# Nanobody variants against a Paenibacillaceae glutaredoxin domain-containing protein

A phenylalanine on a helix marks this site on a glutaredoxin domain-containing protein from Paenibacillaceae. Polar and charged residues share its helix, and neighboring loops carry cysteines and aliphatic side chains.

Target sequence: MSEINQKEPIQIYTIPTCSDCHFAKRYFNEQQIPFIEYNCEEDMKYAKEVLEMTGKQIVPTIVIQDKVFVGFAENLNEISKLLQ

Starting nanobody (VHH): EVQLVESGGRLVRTGGSLRLSCAASGRTSSINEMGWFRQAPGKEREVVAAIFWDNGLTWHADFVKGRFTISRDNAKNTVYLQMNSLKPEDTAVYYCAALDSPLDFDQFDRYWGQGTQVTVSS

The two are predicted to dock like this:
Amino acid sequence: MSEINQKEPIQIYTIPTCSDCHFAKRYFNEQQIPFIEYNCEEDMKYAKEVLEMTGKQIVPTIVIQDKVFVGFAENLNEISKLLQ
Amino acid sequence: EVQLVESGGRLVRTGGSLRLSCAASGRTSSINEMGWFRQAPGKEREVVAAIFWDNGLTWHADFVKGRFTISRDNAKNTVYLQMNSLKPEDTAVYYCAALDSPLDFDQFDRYWGQGTQVTVSS
């Protein structure tokens, strides 16, 4: 049985009140791009992971392939090009 | 410091329209994002819409998409929420919020208004 070709899912670190986080999730959902959401309010280990990756405690932090994006709306052009 | 003042909330009938305004004052030059949240009785505060200052992109929650539109006055630090086709489930206190830097989840650099009540009757 051949596996469906699955790239590493996008990882997005969020909190519930983050408008930019909701923007990002809508974008990925509308493009049918799979992602894993890490809710930093529910488990502080995710907040620590963001700090270790970026040196900052900022959401959304989005991991696509080997790239880490701090913020979604301001990076939308680059993210969209990467996902073409 | 940034101060936010909402206005425009009132009682309207189902199917009606309403426009909310939020004026920002104080040290507004660093504002990066403004948006609307709402909180209905017994529910958590939820994001309704946002506008991103530098690029003008907007985002609207699915539950209001097609009915509500966020906009800004380019000459002023004022955002609006045009609310059409109102339903009883839109009844809530609506809050304006502003963010003056990337959100730090240990420090909320978000400023909040006092809230304005919107009530939609059957």
């Amino acid at each position: 049985m051949s596996e469906i070709n699955q790239k590493e899912p996008i990882q997005i670190y969020t909190i519930p009140t983050c408008s930019d986080c909701h923007f990002a999730k809508r974008y990925f959902n509308e493009q049918q791009i799979p992602f894993i959401e890490y809710n930093c309010e529910e488990d502080m280990k995710y907040a620590k992971e963001v700090l270790e990756m970026t040196g900052k405690q900022i959401v959304p932090t989005i991991v696509i392939q080997d790239k880490v994006f701090v913020g979604f709306a301001e990076n939308l052009n680059e993210i969209s090009k990467l996902l073409q | 410091e940034v101060q936010l003042v909402e206005s425009g909330g009132r009682l309207v009938r189902t199917g009606g329209s309403l426009r909310l305004s939020c004026a920002a004052s104080g040290r507004t030059s660093s504002i990066n994002e403004m948006g609307w949240f709402r909180q209905a009785p017994g529910k958590e505060r939820e994001v309704v819409a946002a506008i991103f200052w530098d690029n003008g992109l907007t985002w609207h929650a699915d539950f209001v998409k097609g009915r509500f539109t966020i906009s800004r006055d380019n000459a002023k630090n004022t955002v609006y929420l045009q609310m059409n086709s109102l339903k009883p489930e839109d009844t809530a206190v609506y809050y304006c919020a502003a963010l003056d830097s990337p959100l730090d989840f240990d420090q909320f650099d978000r400023y909040w208004g006092q809230g304005t009540q919107v009530t939609v009757s059957s």

All structures here are modeled, so every effect on binding is a prediction rather than a measurement. Numbering is sequential along each chain and follows no antibody scheme. Residues belong to the nanobody unless labeled as the target's.

In the starting model, F52, L57 and W59 of CDR2 gather around that phenylalanine, target F23. P102, L103 and F105 of CDR3 lie against the target loops, E33 of CDR1 hydrogen bonds to target S19, and framework D62 pairs with target R26. Each mutant is compared with the parent sequence, meaning the best design up to that point.

## The CDR3 loop and the CDR2 hydrophobic patch

Changing D to N at position 104 leaves predicted binding about the same. The aspartate only grazes target Q57, and the asparagine grazes target I15 and Q57. The negative charge seems to matter little at this lightly engaged CDR3 position. The parent sequence stays as it is.

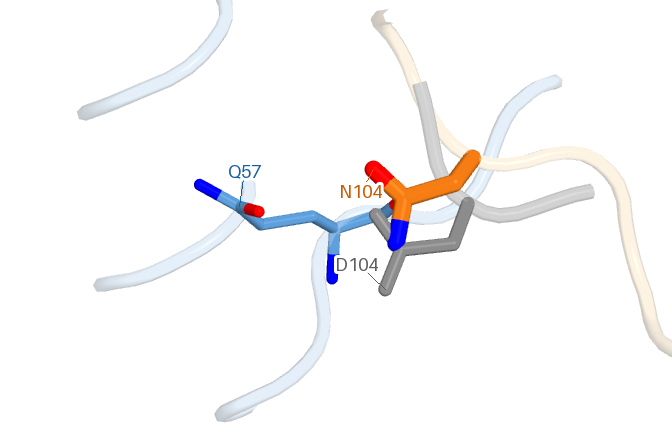
D to N at position 104 beside target Q57, with the old side chain gray, the new one orange and the target residue blue. These views use one predicted model apiece and draw its polar contacts as dashes; a bond that most other predictions lack is treated as absent in the text.

With F to H at position 52, the nanobody is predicted to bind worse. Phenylalanine rests against target D20, F23 and A73, whereas the histidine mutant cannot be placed reliably on the target. A smaller, more polar ring probably makes a poorer partner for target F23 and A73.

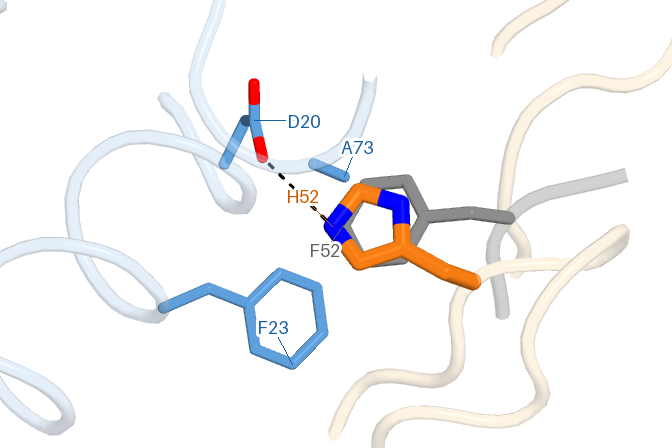
F to H at position 52, with target D20, F23 and A73.

Combining F to Y at position 52 with L to I at position 103 gives a predicted loss. In the parent sequence, F52 meets the target helix and L103 fits against target I15, C18 and V59. The mutant has no dependable modeled arrangement. Either the added hydroxyl or isoleucine's branch near the backbone could disturb a close fit, and their effects cannot be separated.

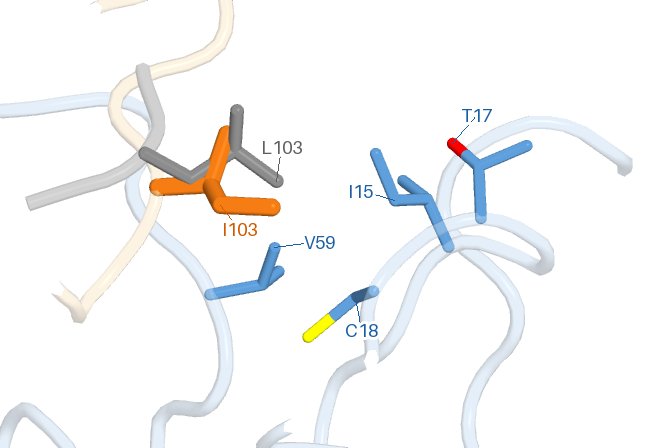
L to I at position 103, with target I15, T17, C18 and V59.

The mutant carrying D to S at position 104 and Q to D at position 107 is predicted to bind better. Serine brushes target Q57 much as aspartate does, and neither residue at 107 holds a steady target contact in this comparison. The contacts do not explain the gain, and neither mutation can take the credit alone. Both enter the parent sequence.

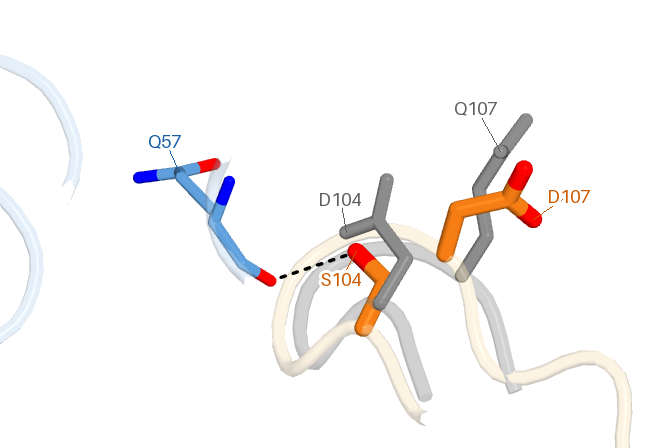
D to S at position 104 and Q to D at position 107, with target Q57.

Mutating L to K at position 57 brings a predicted loss. Leucine lies against the ring of target F23, while the lysine mutant's placement is uncertain. A flexible chain ending in a charge is likely a poor substitute for compact hydrocarbon at this patch.

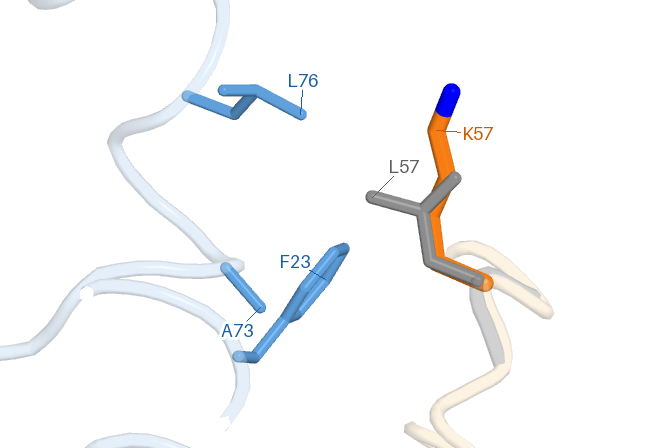
L to K at position 57, overlaid on the parent sequence's pose, with target F23, A73 and L76.

After F to W at position 105, the design is predicted to bind more weakly. F105 nestles among target C40, A47, V50, Q57, I58 and V59, and its backbone hydrogen bonds to that of target Q57. No trustworthy complex emerges with tryptophan. Since both side chains are aromatic, the likely problem is that the larger indole does not fit this pocket.

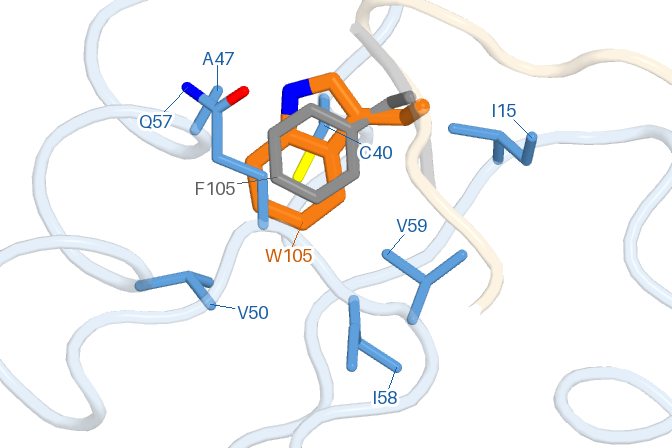
F to W at position 105, among target I15, C40, A47, V50, Q57, I58 and V59.

## CDR1, CDR2 and the surface around the target helix

The mutation N to Y at position 32 produces a large predicted gain. Asparagine at this CDR1 position has no lasting contact with the target, but tyrosine hydrogen bonds to target E74. Its long, rigid side chain plausibly carries a donor out to a carboxylate that asparagine cannot reach. Y32 is carried forward.

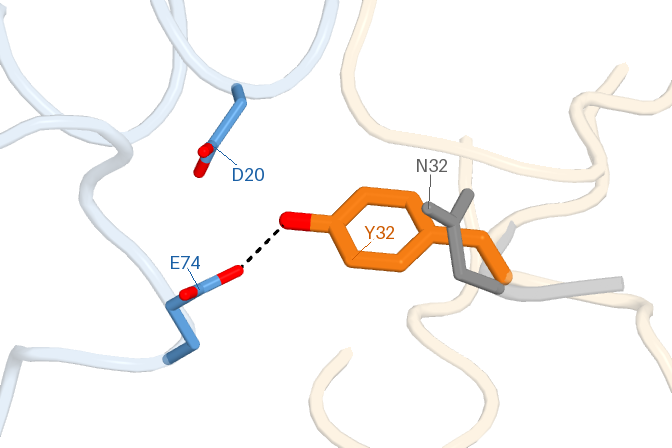
N to Y at position 32, with target D20 and E74.

A mutant with F to S at position 52 is predicted to bind far more weakly. In the current parent sequence, the ring contacts target S19, D20, F23 and A73. The serine mutant finds no convincing position, and so small a side chain would presumably leave that surface uncovered. Together with the histidine result, this suggests a need for both bulk and nonpolar character.

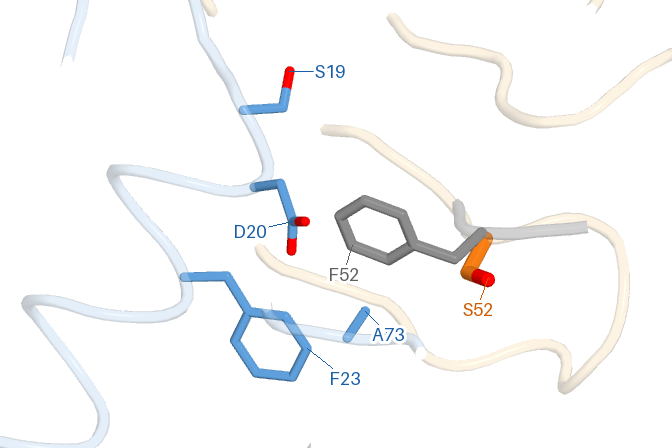
F to S at position 52, overlaid on the parent sequence's pose, with target S19, D20, F23 and A73.

Pairing A to Q at position 50 with P to I at position 102 leads to a large predicted loss. A50 just reaches target S19, and P102 leans on target I58. The mutant's contacts cannot be read with confidence. Glutamine may crowd the target helix, or removing proline may loosen the shape of CDR3, but the pair does not distinguish these possibilities.

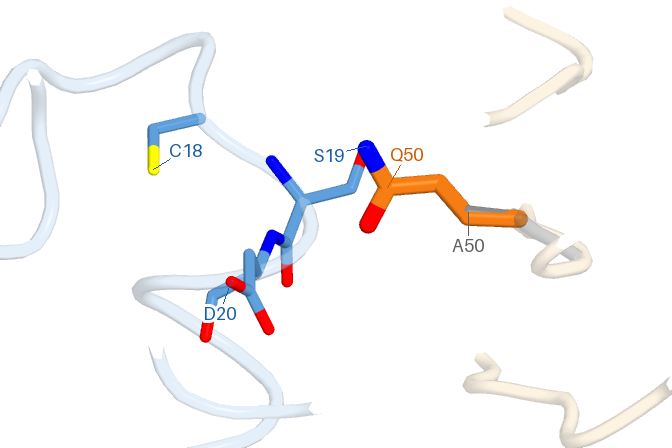
A to Q at position 50, overlaid on the parent sequence's pose, with target C18, S19 and D20.

With W to Q at position 59, the nanobody is predicted to bind much worse. Tryptophan spreads across target H22, F23 and R26, and no reliable complex is obtained without it. Glutamine can still donate a hydrogen bond, but it lacks the broad, flat face that appears to suit these rings and the arginine side chain.

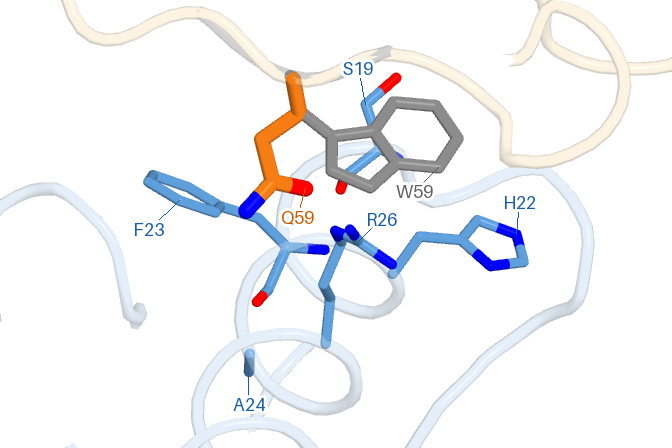
W to Q at position 59, overlaid on the parent sequence's pose, with target S19, H22, F23, A24 and R26.

## Target T17, S19 and the flanking patches

Together, L to I at position 57 and D to N at position 107 cause a large predicted loss. Isoleucine keeps leucine's contact with target F23. D107 hydrogen bonds to target T17 in the model of the current parent sequence, whereas N107 has no steady partner. Losing that charged acceptor is a plausible cause, though altered packing at 57 may also contribute.

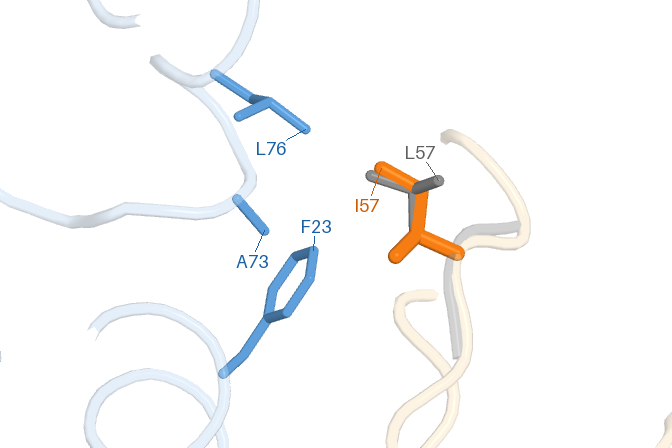
L to I at position 57, with target F23, A73 and L76.

The combination of E to L at position 33 and S to N at position 104 is predicted to bind far worse. E33 hydrogen bonds to target S19, while S104 skims target I15, Q57, I58 and V59. The mutant's binding geometry is unresolved. Suspicion falls on leucine, whose side chain cannot hydrogen bond, since asparagine at 104 is tolerated in the starting design. That comparison is with aspartate, however, so losing serine could matter too.

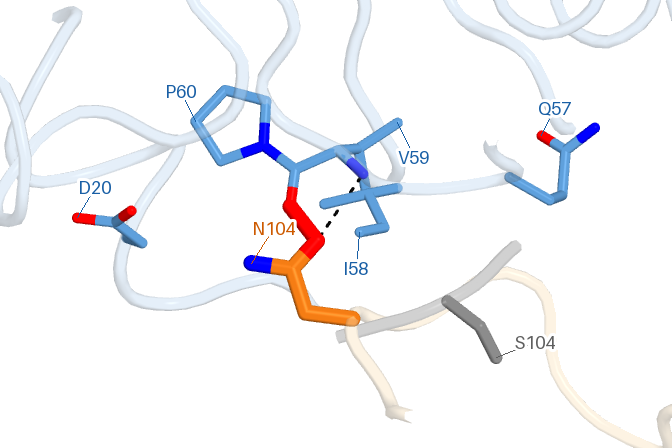
S to N at position 104, with target D20, Q57, I58, V59 and P60.

Changing A to D at position 50 results in a predicted loss. Aspartate presses against target S19, which alanine only brushes, and the hydrogen bond from E33 to that serine disappears. The added bulk and negative charge may push E33 away. A closer contact at one position can thus come at a neighbor's expense.

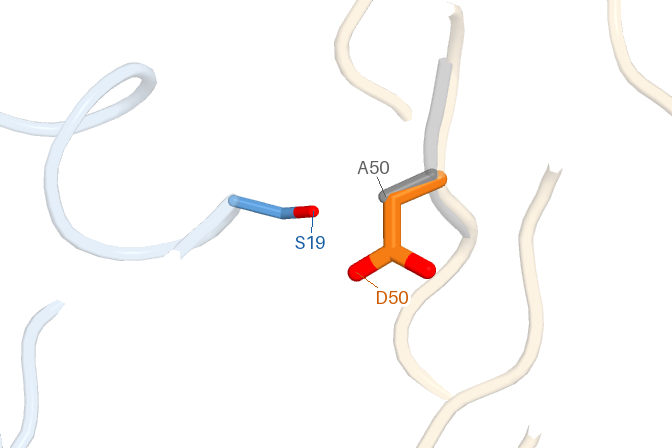
A to D at position 50, beside target S19.

With P to K at position 102 and L to Y at position 103, the mutant is predicted to bind much more weakly. Lysine retains contact with target I58 and adds a salt bridge to target E74. Tyrosine keeps the packing against target C18 and V59 and the backbone bond to the latter. It gains hydrogen bonds to target S19 but gives up target I15.

Elsewhere, Y32 loses its bond to target E74, and framework F37 comes away from target T17. The new polar contacts apparently fail to repay this wider disruption, although neither mutation can be blamed alone.

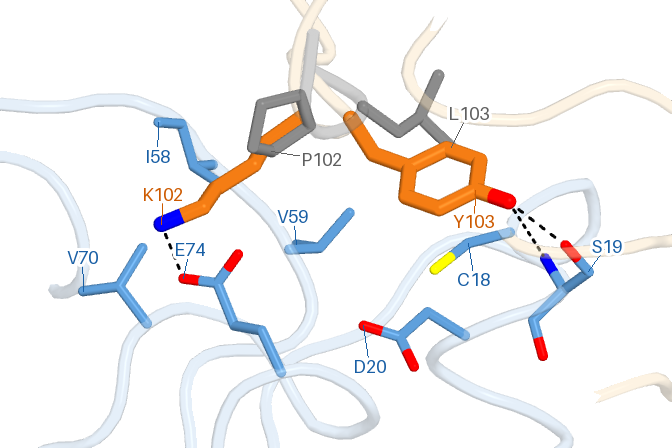
P to K at position 102 and L to Y at position 103, with target C18, S19, I58, V59 and E74.

Introducing F to M at position 52 alongside D to L at position 107 gives a large predicted loss. The mutations remove both the ring beside target F23 and the carboxylate that bonds to target T17, and the mutant cannot be positioned with any certainty. Methionine is nonpolar but may be too flexible to replace a flat ring, while leucine offers the threonine no acceptor. Either could account for the result.

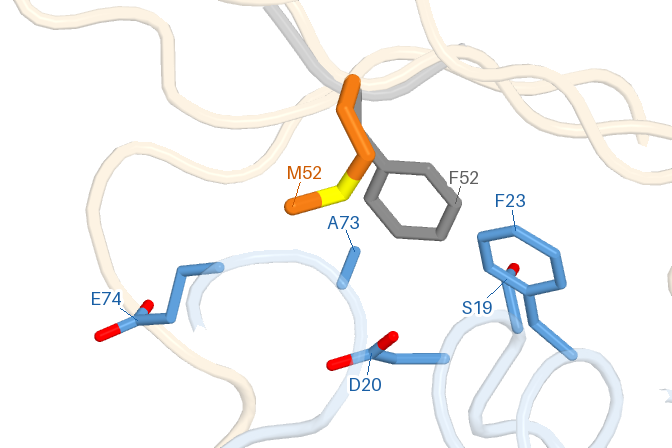
F to M at position 52, overlaid on the parent sequence's pose, with target S19, D20, F23, A73 and E74.

## The CDR2 tip and the target loop around E74

After D to S at position 54, the nanobody is predicted to bind more tightly. Aspartate makes no persistent target contact, whereas serine settles against target E74 and hydrogen bonds to its backbone. A small, neutral side chain can probably approach this acidic residue without the repulsion that aspartate would meet. S54 joins the parent sequence.

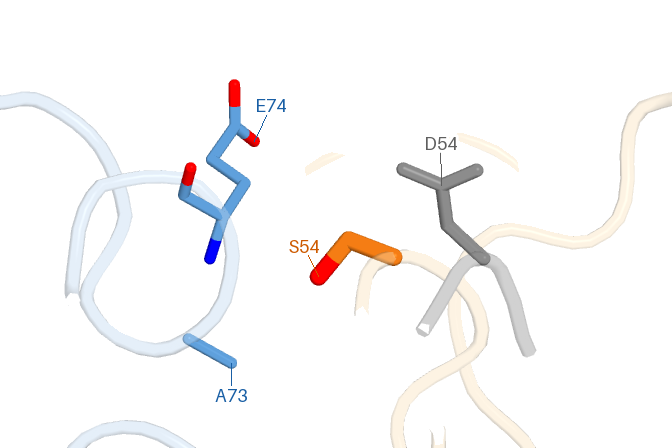
D to S at position 54, with target A73 and E74.

The mutant with W to L at position 53 and L to F at position 57 shows a predicted loss. Neither residue at 53 steadily contacts the target, and phenylalanine at 57 keeps target F23 while also reaching target L76. These contacts leave the loss unexplained. W53 might support the shape of CDR2, or the larger ring at 57 might fit awkwardly.

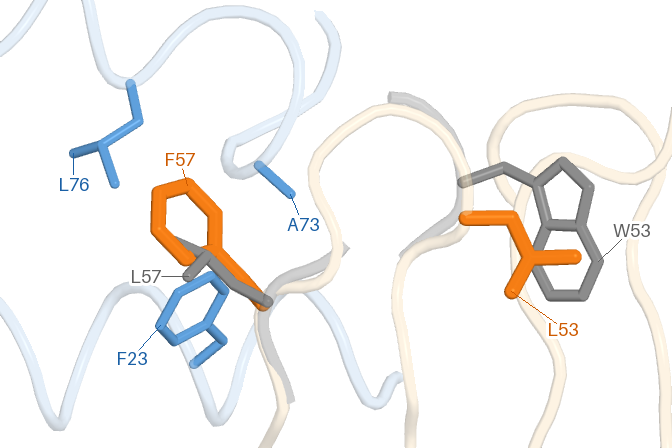
W to L at position 53 and L to F at position 57, with target F23, A73 and L76.

Mutating S to R at position 54 yields a design predicted to bind worse. Arginine forms a salt bridge with target E74 but gives up serine's backbone hydrogen bond and close packing. Charge pairs near solvent often repay little of the cost of ordering a long side chain. Across aspartate, serine and arginine, a compact fit seems more valuable here than either charge.

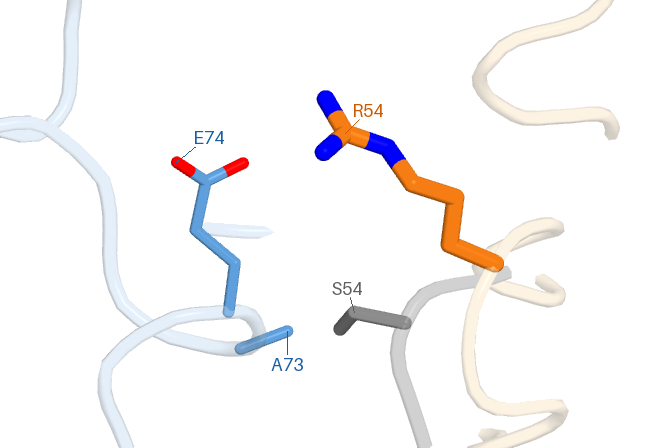
S to R at position 54, with target A73 and E74.

## The whole interface

The best design overall carries N to Y at position 32, D to S at position 54, D to S at position 104 and Q to D at position 107. It is predicted to bind far more tightly than the start, and its interface is modeled with confidence.

Final sequence: EVQLVESGGRLVRTGGSLRLSCAASGRTSSIYEMGWFRQAPGKEREVVAAIFWSNGLTWHADFVKGRFTISRDNAKNTVYLQMNSLKPEDTAVYYCAALDSPLSFDDFDRYWGQGTQVTVSS

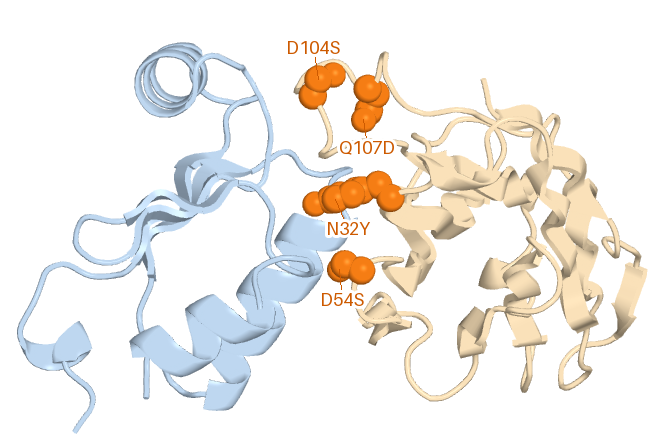
The final complex, with the target pale blue, the nanobody pale orange and side chains that differ from the start as orange spheres.

Around target F23, the predictions favor a nonpolar cluster of phenylalanine at 52, leucine at 57 and tryptophan at 59. Against the target loops, they favor a phenylalanine-sized ring at 105 and keeping P102 and L103, though those two are changed only in double mutants. In the final model, P102 rests on target V70, and the backbones of L103 and F105 bond to those of target V59 and Q57, respectively.

The favored polar contacts depend on reach. Target E74 suits a long neutral donor at 32 and a small one at 54, while target S19 pairs with E33, helped apparently by a small residue at 50. S104 and D107 are favored as a pair, without a firm structural explanation. The bonds from N55 to target A73 and from H60 and D62 to target R26 persist, but no mutant tests them.

The predictions argue against small or polar replacements around target F23, extra bulk at 50 or 105, and a charged side chain at 54. They also disfavor new salt bridges or hydrogen bonds that come at the cost of contacts already in place.